Client: How does a binder grip a site where small hydrophobic patches lie among many acidic side chains? The target is the divalent-cation tolerance protein CutA from Hyphomicrobiaceae: MTSQAEFVLVYTTAPELGVAEAIGVQLVEEGLAACVNVLPGMRSIYSWQGEVQRDDEVVALIKTRSALSDRVIDRIEELHPYDVPAAFVISTSGGSIEFLKWVGEQTGGAA

The starting design is a 93-residue minibinder: DLEAELRAILRSREGVVERLARLARREGVSDERFRRLAEMAERHDFAGRDSPFGRRLRERLGDDFDELAPAFAAAYVSSRPLRRAFNAVLAER

This is the structural model for those sequences.
Amino acid sequence: MTSQAEFVLVYTTAPELGVAEAIGVQLVEEGLAACVNVLPGMRSIYSWQGEVQRDDEVVALIKTRSALSDRVIDRIEELHPYDVPAAFVISTSGGSIEFLKWVGEQTGGAA
Amino acid sequence: DLEAELRAILRSREGVVERLARLARREGVSDERFRRLAEMAERHDFAGRDSPFGRRLRERLGDDFDELAPAFAAAYVSSRPLRRAFNAVLAER
């Protein structure tokens, strides 16, 4: 089944606030994102060499058009400090009409 | 031992960029990626004075901060083991 969501969030994380901000600035300046929310205070919990690790990291939520999502992920991979950053697309089922219109305008959308 | 090597780099201050790049390379970070991260850190100042990392680094480096911070920031963000080692070493008094 194919989703028809026109707008998405791209989720990624960063090791430090300034890294997430640098990525966000680049995406907005290049017209690949309408805005980026940077959320500090994230605790990353994962397994490494058989032991649970706990790191302080940052979440970035990137608001953009679905049509740009692959380009956004490619650009994150170019800019990110990790070889394989956490980056994936979250579909939307709707949203504020005026806000989504603004997202389209900021990203040069062709409907 | 990443912590021991970081302490040595902070004490001696000689060859810092090369030593950090070598340490990052042991963690799988290419020289090209390390240089790119250092350029990004300088342009976007993500080892700046308002971050916990930046404040602790400035306390340790003093007058050398502006010159050396981009390389330290590059190493800090380049791998999770290095990030953890930095946090441990920089919390010491």
């Amino acid at each position: 089944m194919t989703s028809q969501a026109e707008f998405v969030l791209v989720y990624t994380t960063a090791p430090e606030l300034g890294v997430a901000e640098a990525i966000g600035v680049q995406l907005v300046e290049e017209g690949l994102a309408a805005c980026v929310n940077v959320l500090p205070g994230m605790r990353s919990i994962y397994s490494w060499q058989g032991e649970v690790q706990r790191d302080d990291e940052v979440v970035a939520l990137i608001k953009t058009r679905s049509a740009l999502s692959d380009r956004v992920i490619d650009r994150i991979e170019e800019l990110h400090p990790y070889d394989v950053p956490a980056a994936f697309v979250i579909s939307t089922s709707g949203g504020s009409i005026e806000f989504l219109k603004w997202v389209g305008e900021q990203t040069g959308g062709a409907a | 031992d990443l912590e021991a090597e970081l302490r040595a780099i902070l004490r001696s201050r000689e060859g810092v960029v090369e030593r950090l790049a070598r340490l990052a390379r042991r963690e799988g970070v290419s020289d090209e990626r390390f240089r790119r991260l250092a350029e990004m850190a300088e342009r976007h100042d993500f080892a700046g004075r308002d971050s916990p990392f930046g404040r602790r680094l400035r306390e340790r480096l003093g007058d050398d901060f502006d010159e050396l911070a981009p390389a330290f920031a590059a190493a800090y963000v380049s791998s999770r083991p290095l990030r953890r080692a930095f946090n441990a070493v920089l919390a010491e008094r």

Consultant: It has to cover those patches while compensating the polar groups that it strips of water. All structures and binding outcomes here come from computation, not measurement.

Client: What happens with the mutation R83W, in the binder's helix 6?

Consultant: The mutant ranks lower than the starting design, which remains the incumbent. Arg83 rests against target Pro15 and hydrogen-bonds to the backbone of Pro15 and Asp56. With tryptophan, no reliable binding arrangement emerges, perhaps because a rigid ring cannot reproduce that polar reach.

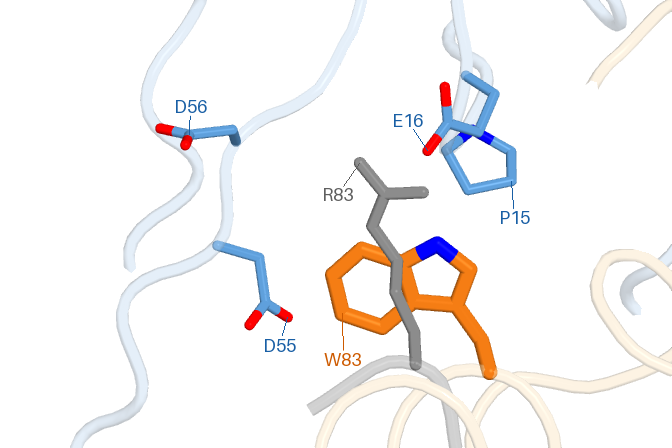
R83W near target Pro15, Asp55 and Asp56, with the old side chain gray, the new one orange and target residues blue. In every panel, a dashed line is a polar contact in that particular model; the discussion ignores those that don't recur across predictions.

Client: And R83K?

Consultant: That is expected to enhance affinity, and it becomes the incumbent. Lys83 keeps the backbone hydrogen bonds and forms a salt bridge with target Asp55, which binder Arg80 gives up. Binder Ser51 and Tyr76 also pick up target Glu16. The shorter cation seems to fit this acidic spot well.

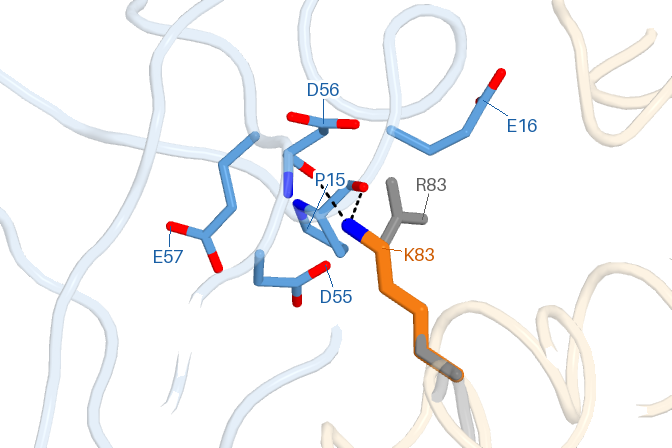
R83K beside target Pro15, Glu16, Asp55 and Asp56.

Client: What about F46H, in the loop after helix 3?

Consultant: It scores below the incumbent. Phe46 covers target Gly18, Val19 and Ala22, whereas histidine misses Ala22. A smaller, more polar ring probably suits this nonpolar helix face less well. Binder Arg36 also loses its hydrogen bond to the target's His80 backbone.

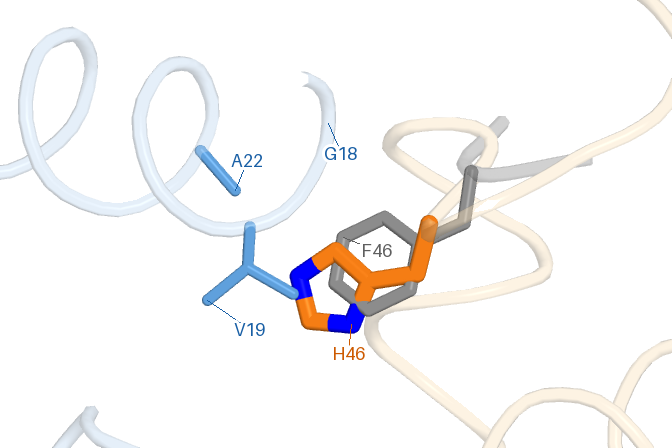
F46H against target Gly18, Val19 and Ala22.

Client: Suppose R33V, in helix 3, comes together with F46M?

Consultant: That is a far poorer predicted binder, and it cannot be placed on the target with confidence. Valine cannot make Arg33's salt bridge to target Asp83, and methionine lacks Phe46's flat ring. Either change, or both, could be responsible.

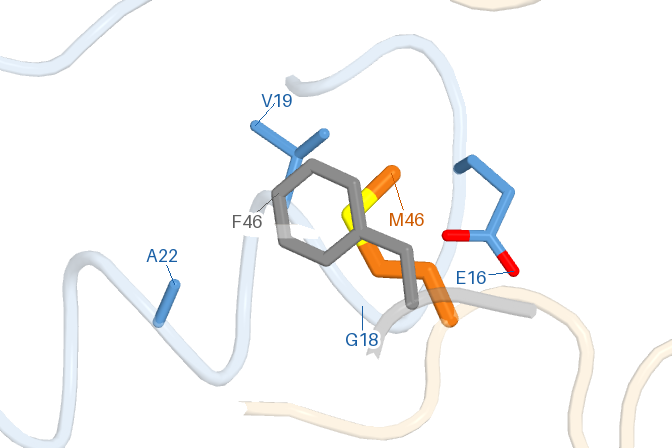
F46M near target Gly18, Val19 and Ala22.

Client: How does H44I, in helix 3, fare?

Consultant: It is inferior by the score. His44 lies against target Ala22 and Val25, while isoleucine reaches only Ala22. Hydrogen bonds to the target backbone appear elsewhere, but binder Ser51 releases target Glu16, and binder Lys83 stops packing against Pro15. Extra hydrophobicity apparently cannot replace the ring's coverage.

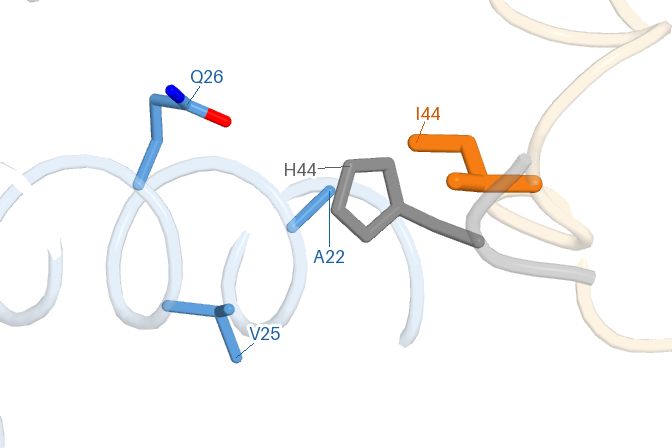
H44I beside target Ala22, Val25 and Gln26.

Client: And R36A with M40F, in the same helix?

Consultant: The pair is expected to reduce affinity. Phe40 adds target Leu79 to the Ala22 contact that methionine made, but Ala36 abandons arginine's hydrogen bonds to the backbone of target Glu78, Leu79 and His80. Carbonyls at the end of a helix are natural partners for arginine, so that loss may outweigh the packing, though neither mutation is seen alone.

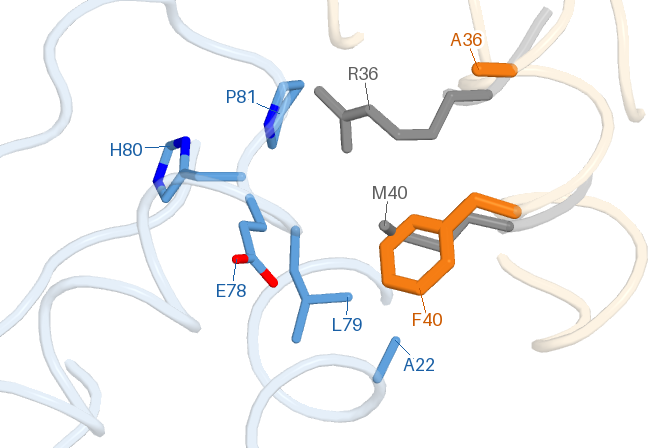
M40F and R36A with target Ala22, Glu78, Leu79 and His80.

Client: What does F46N do?

Consultant: It ranks far lower, and the predicted complex becomes uncertain. Small, polar asparagine presumably cannot cover target Gly18, Val19 and Ala22 as phenylalanine does. Histidine's milder penalty fits that reading, since it at least keeps a ring.

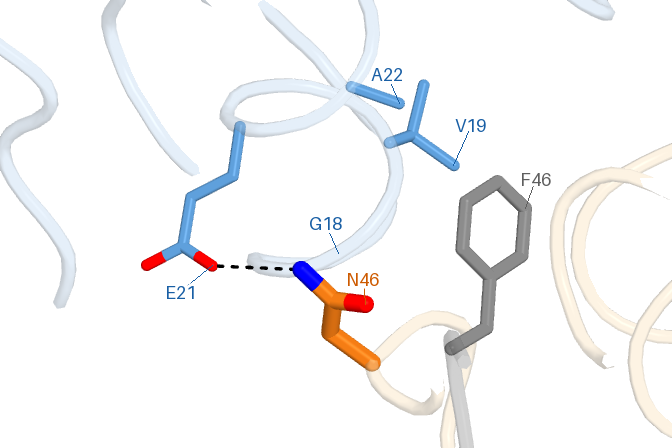
F46N near target Gly18, Val19, Glu21 and Ala22.

Client: Take L37R in helix 3, plus D50W in the following loop.

Consultant: This mutant scores far below the incumbent, with no dependable docking. Leu37 sits on target Pro81, while Asp50 has no lasting target contact. A long cation may fit poorly against the proline, or tryptophan may disturb the loop; the two effects cannot be separated.

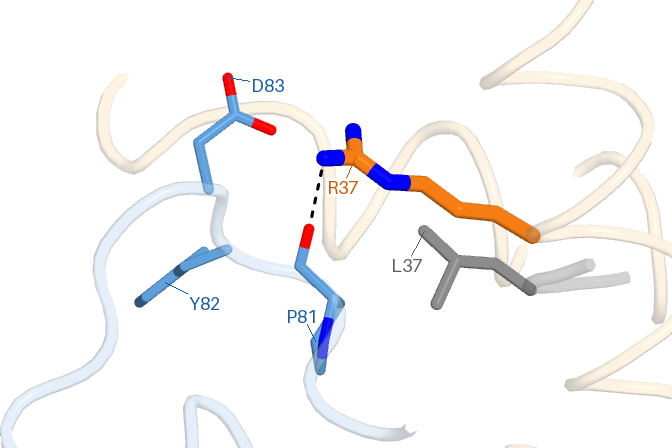
L37R near target Pro81, Tyr82 and Asp83.

Client: Then A24L in helix 2, plus L37N?

Consultant: It is a far better predicted binder, and both mutations join R83K in the incumbent. Asn37 still touches target Pro81 and adds a hydrogen bond to its backbone, which leucine's side chain cannot do. Binder His44 gains target Gln26, and binder Ala47 replaces Ser51 in bonding to Glu16, although the Arg36 bond to target Leu79 and the Phe46 contact with target Gly18 go. Position 24 stays off the interface, making Asn37 the tempting explanation, but Leu24 could contribute through the fold.

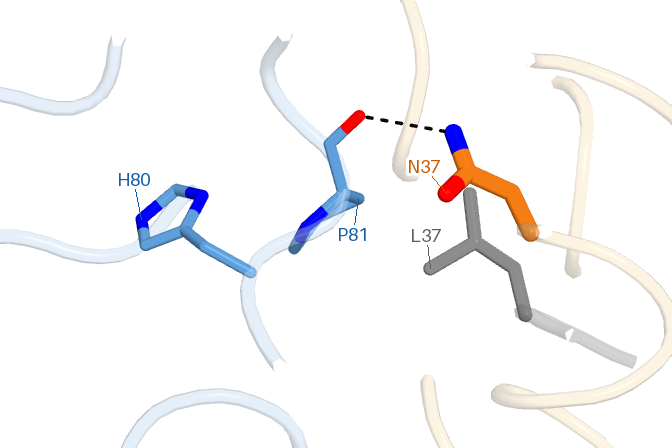
L37N beside target His80 and Pro81.

Client: How about F46W?

Consultant: It ranks lower. Tryptophan keeps target Val19 but trades Ala22 for Pro81, and binder Met40, His44 and Tyr76 lose their respective contacts with target Leu79, Gln26 and Glu16. The larger ring seems to unsettle the surrounding fit.

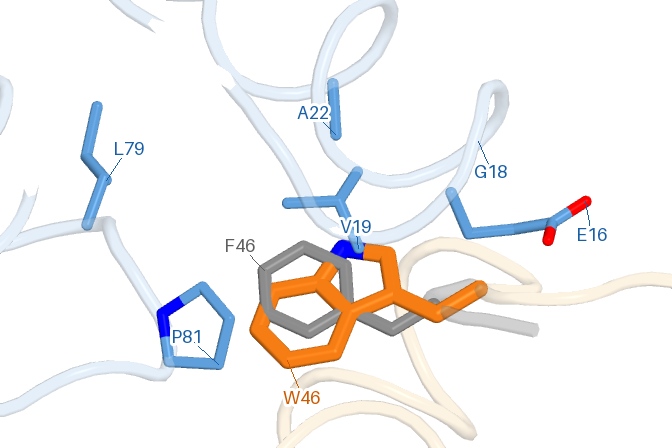
F46W among target Val19, Ala22, Leu79 and Pro81.

Client: What if H44Y is paired with R80E, in helix 6?

Consultant: Together they are expected to reduce affinity greatly. Tyr44 keeps histidine's contacts and adds target Leu79. Glu80 hydrogen-bonds to target Tyr82, but replaces arginine's salt bridge to Glu57 with a negative charge near both Asp55 and Glu57. Repulsion is a plausible cause, though the tyrosine may share the blame, and some packing against target Glu16 is lost too.

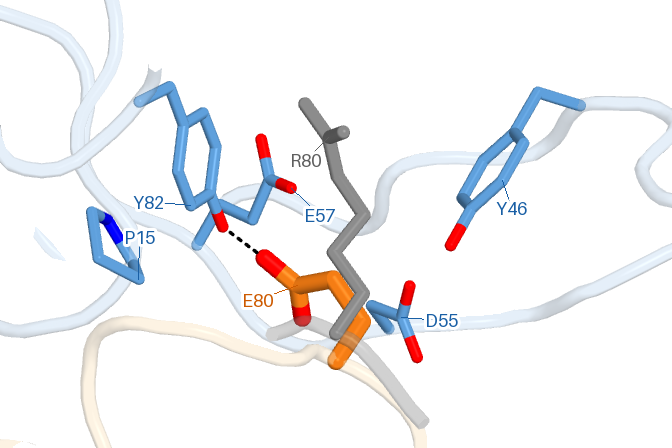
R80E among target Tyr46, Asp55, Glu57 and Tyr82.

Client: And Y76W, in helix 5?

Consultant: It is far inferior by the score. Either ring leans on target Glu16; elsewhere, binder Phe46 regains target Gly18 and binder Arg84 stops packing against Asp55. These small shifts do not explain so large a drop.

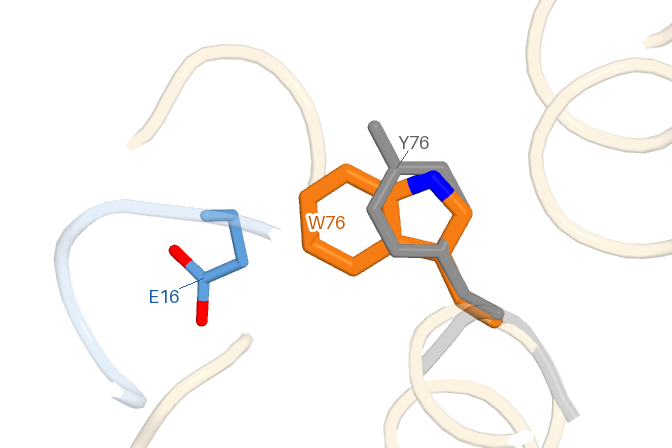
Y76W beside target Glu16.

Client: What comes of H44K?

Consultant: The mutant scores far below the incumbent. His44 now spans target Ala22 and Gln26, whereas lysine keeps only Ala22, and binder Ala47 and Val77 lose their packing against target Glu16. As with isoleucine, narrower coverage may be the trouble, and a positive charge does not rescue it.

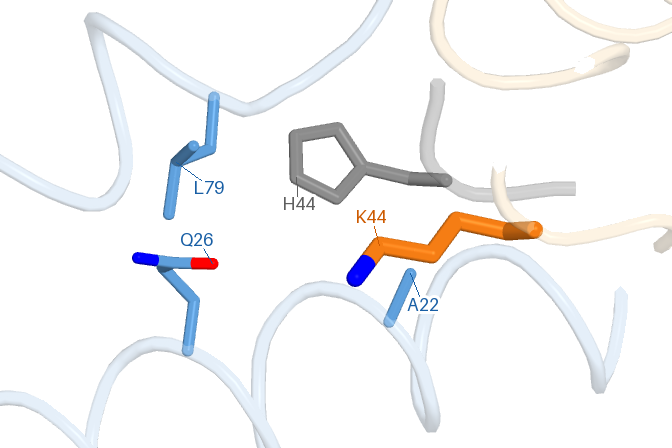
H44K near target Ala22, Gln26 and Leu79.

Client: What about R80P?

Consultant: It ranks higher and is carried forward. Pro80 keeps the contact with target Tyr82 while giving up arginine's contact with Tyr46 and salt bridge to Glu57, so that bridge appears dispensable. Proline can sit comfortably near the start of a helix and may stiffen this one, but no new contact accounts for the gain.

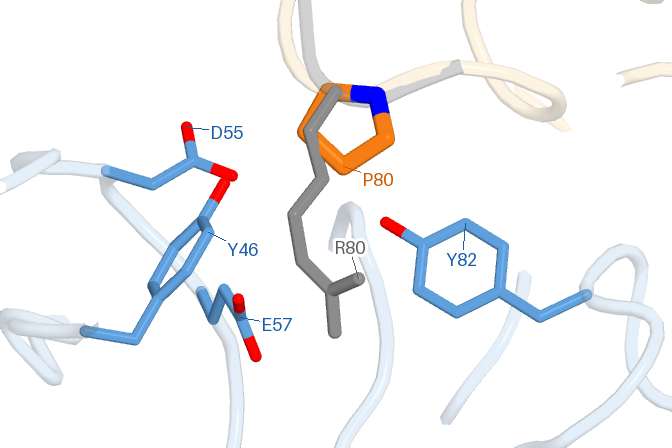
R80P with target Tyr46, Asp55, Glu57 and Tyr82.

Client: How does R33E compare?

Consultant: It is a far poorer predicted binder. Arg33 lies along target Asp83 and forms a salt bridge with it, while glutamate only grazes Pro81 and Asp83. Turning an attractive pair into like charges probably explains the loss.

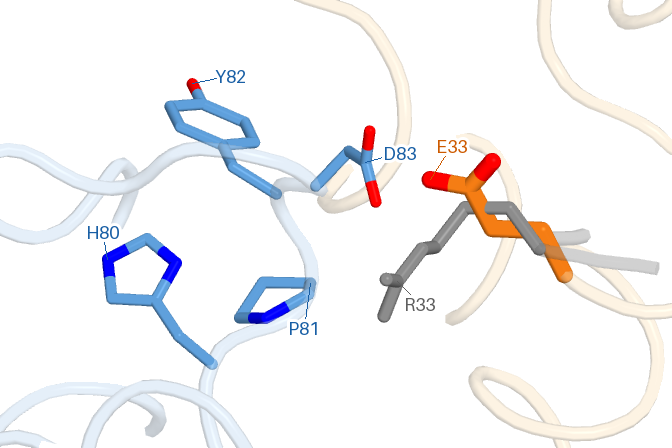
R33E near target Pro81, Tyr82 and Asp83.

Client: And R84Q, in helix 6?

Consultant: It scores about level with the incumbent, which stays. Arg84's hydrogen bond to target Gln53 disappears, and glutamine merely brushes Arg54 and Asp55. Neither that bond nor the charge seems essential.

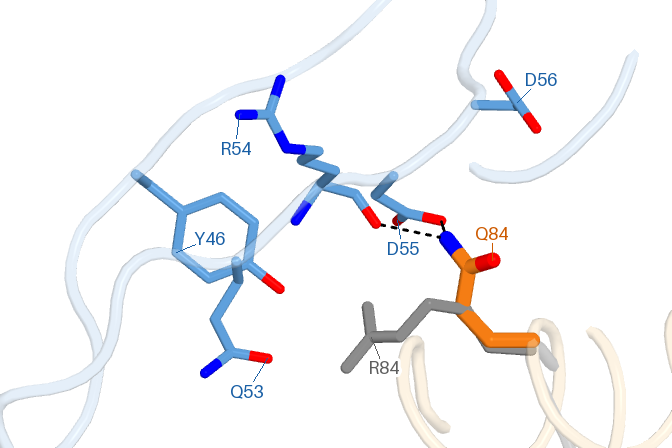
R84Q beside target Gln53, Arg54 and Asp55.

Client: What does A8E do, in helix 1?

Consultant: The ranking is essentially unchanged, and the mutation is not kept. Neither alanine nor glutamate engages the target from there, which is consistent with a tolerant position.

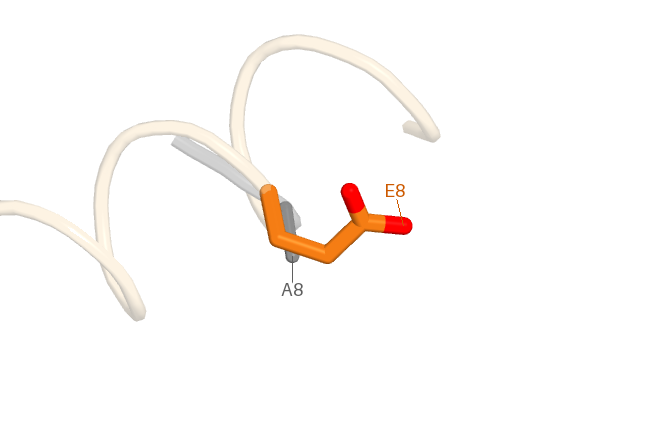
A8E, with no target residue near enough to draw.

Client: And E67A, in helix 5?

Consultant: That ranks lower. Neither side chain holds a target contact, so the interface offers no explanation. Glu67 might support the binder's own structure, but that is conjecture.

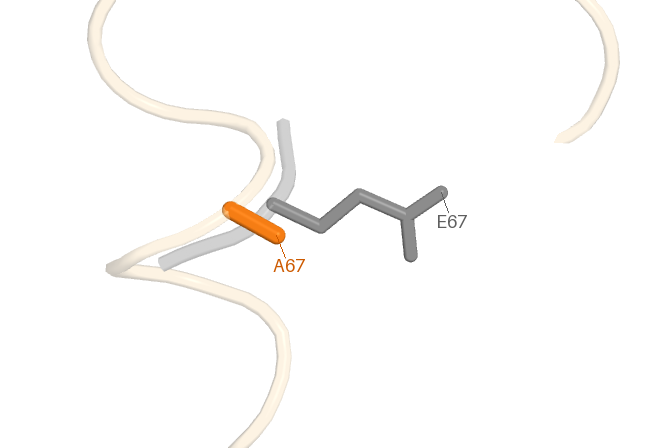
E67A, with no target residue within drawing range.

Client: How does R84I fare?

Consultant: It is expected to reduce affinity. Isoleucine drops the hydrogen bond to target Gln53 and presses against Asp55. Since glutamine loses the same bond without penalty, the likelier problem is a branched, nonpolar group beside a carboxylate that prefers water.

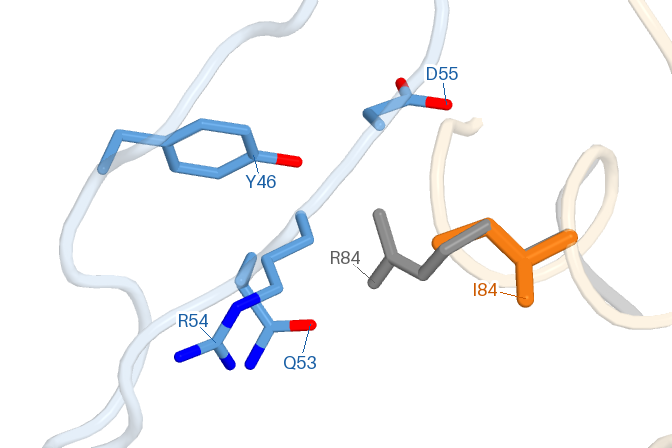
R84I near target Tyr46, Gln53, Arg54 and Asp55.

Client: Which design comes out best overall?

Consultant: The one carrying A24L, L37N, R80P and R83K. It ranks far higher than the start, with a confidently predicted interface: DLEAELRAILRSREGVVERLARLLRREGVSDERFRRNAEMAERHDFAGRDSPFGRRLRERLGDDFDELAPAFAAAYVSSPPLKRAFNAVLAER

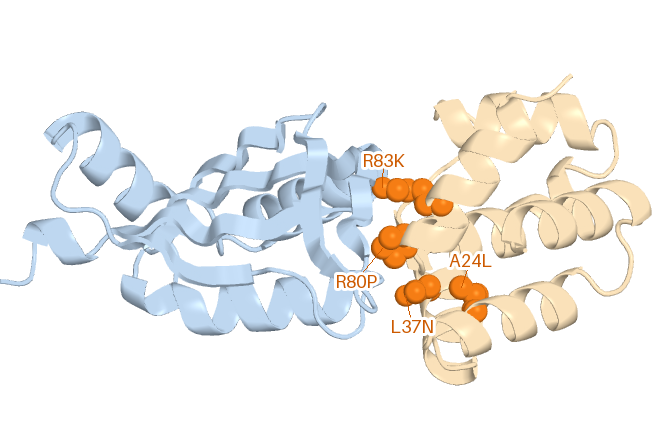
The final complex, with the target pale blue, the binder pale orange and side chains that differ from the start as orange spheres.

Client: So what does this target want from a binder?

Consultant: The predictions favor well-placed cations, with binder Arg33 at target Asp83, and binder Lys83 at target Asp55 and the nearby backbone. They also favor designs with hydrogen-bond donors facing the backbone of target Glu78 and Pro81, here Arg36 and Asn37, although the evidence for both comes from paired mutations. Over the target helix bearing Val19, Ala22 and Gln26, they prefer the rings of binder Phe46 and His44. Binder Met40, Ala47, Tyr76 and Val77 complete the packing, with compact Pro80 against target Tyr82, and position 84 accepts polar arginine or glutamine.

They disfavor an acid facing the target's carboxylates, isoleucine at binder position 84, isoleucine or lysine at 44, polar replacements for Phe46, and tryptophan at 46, 76 or 83. Matching each patch in size and polarity appears to count for more than adding bulk or positive charge.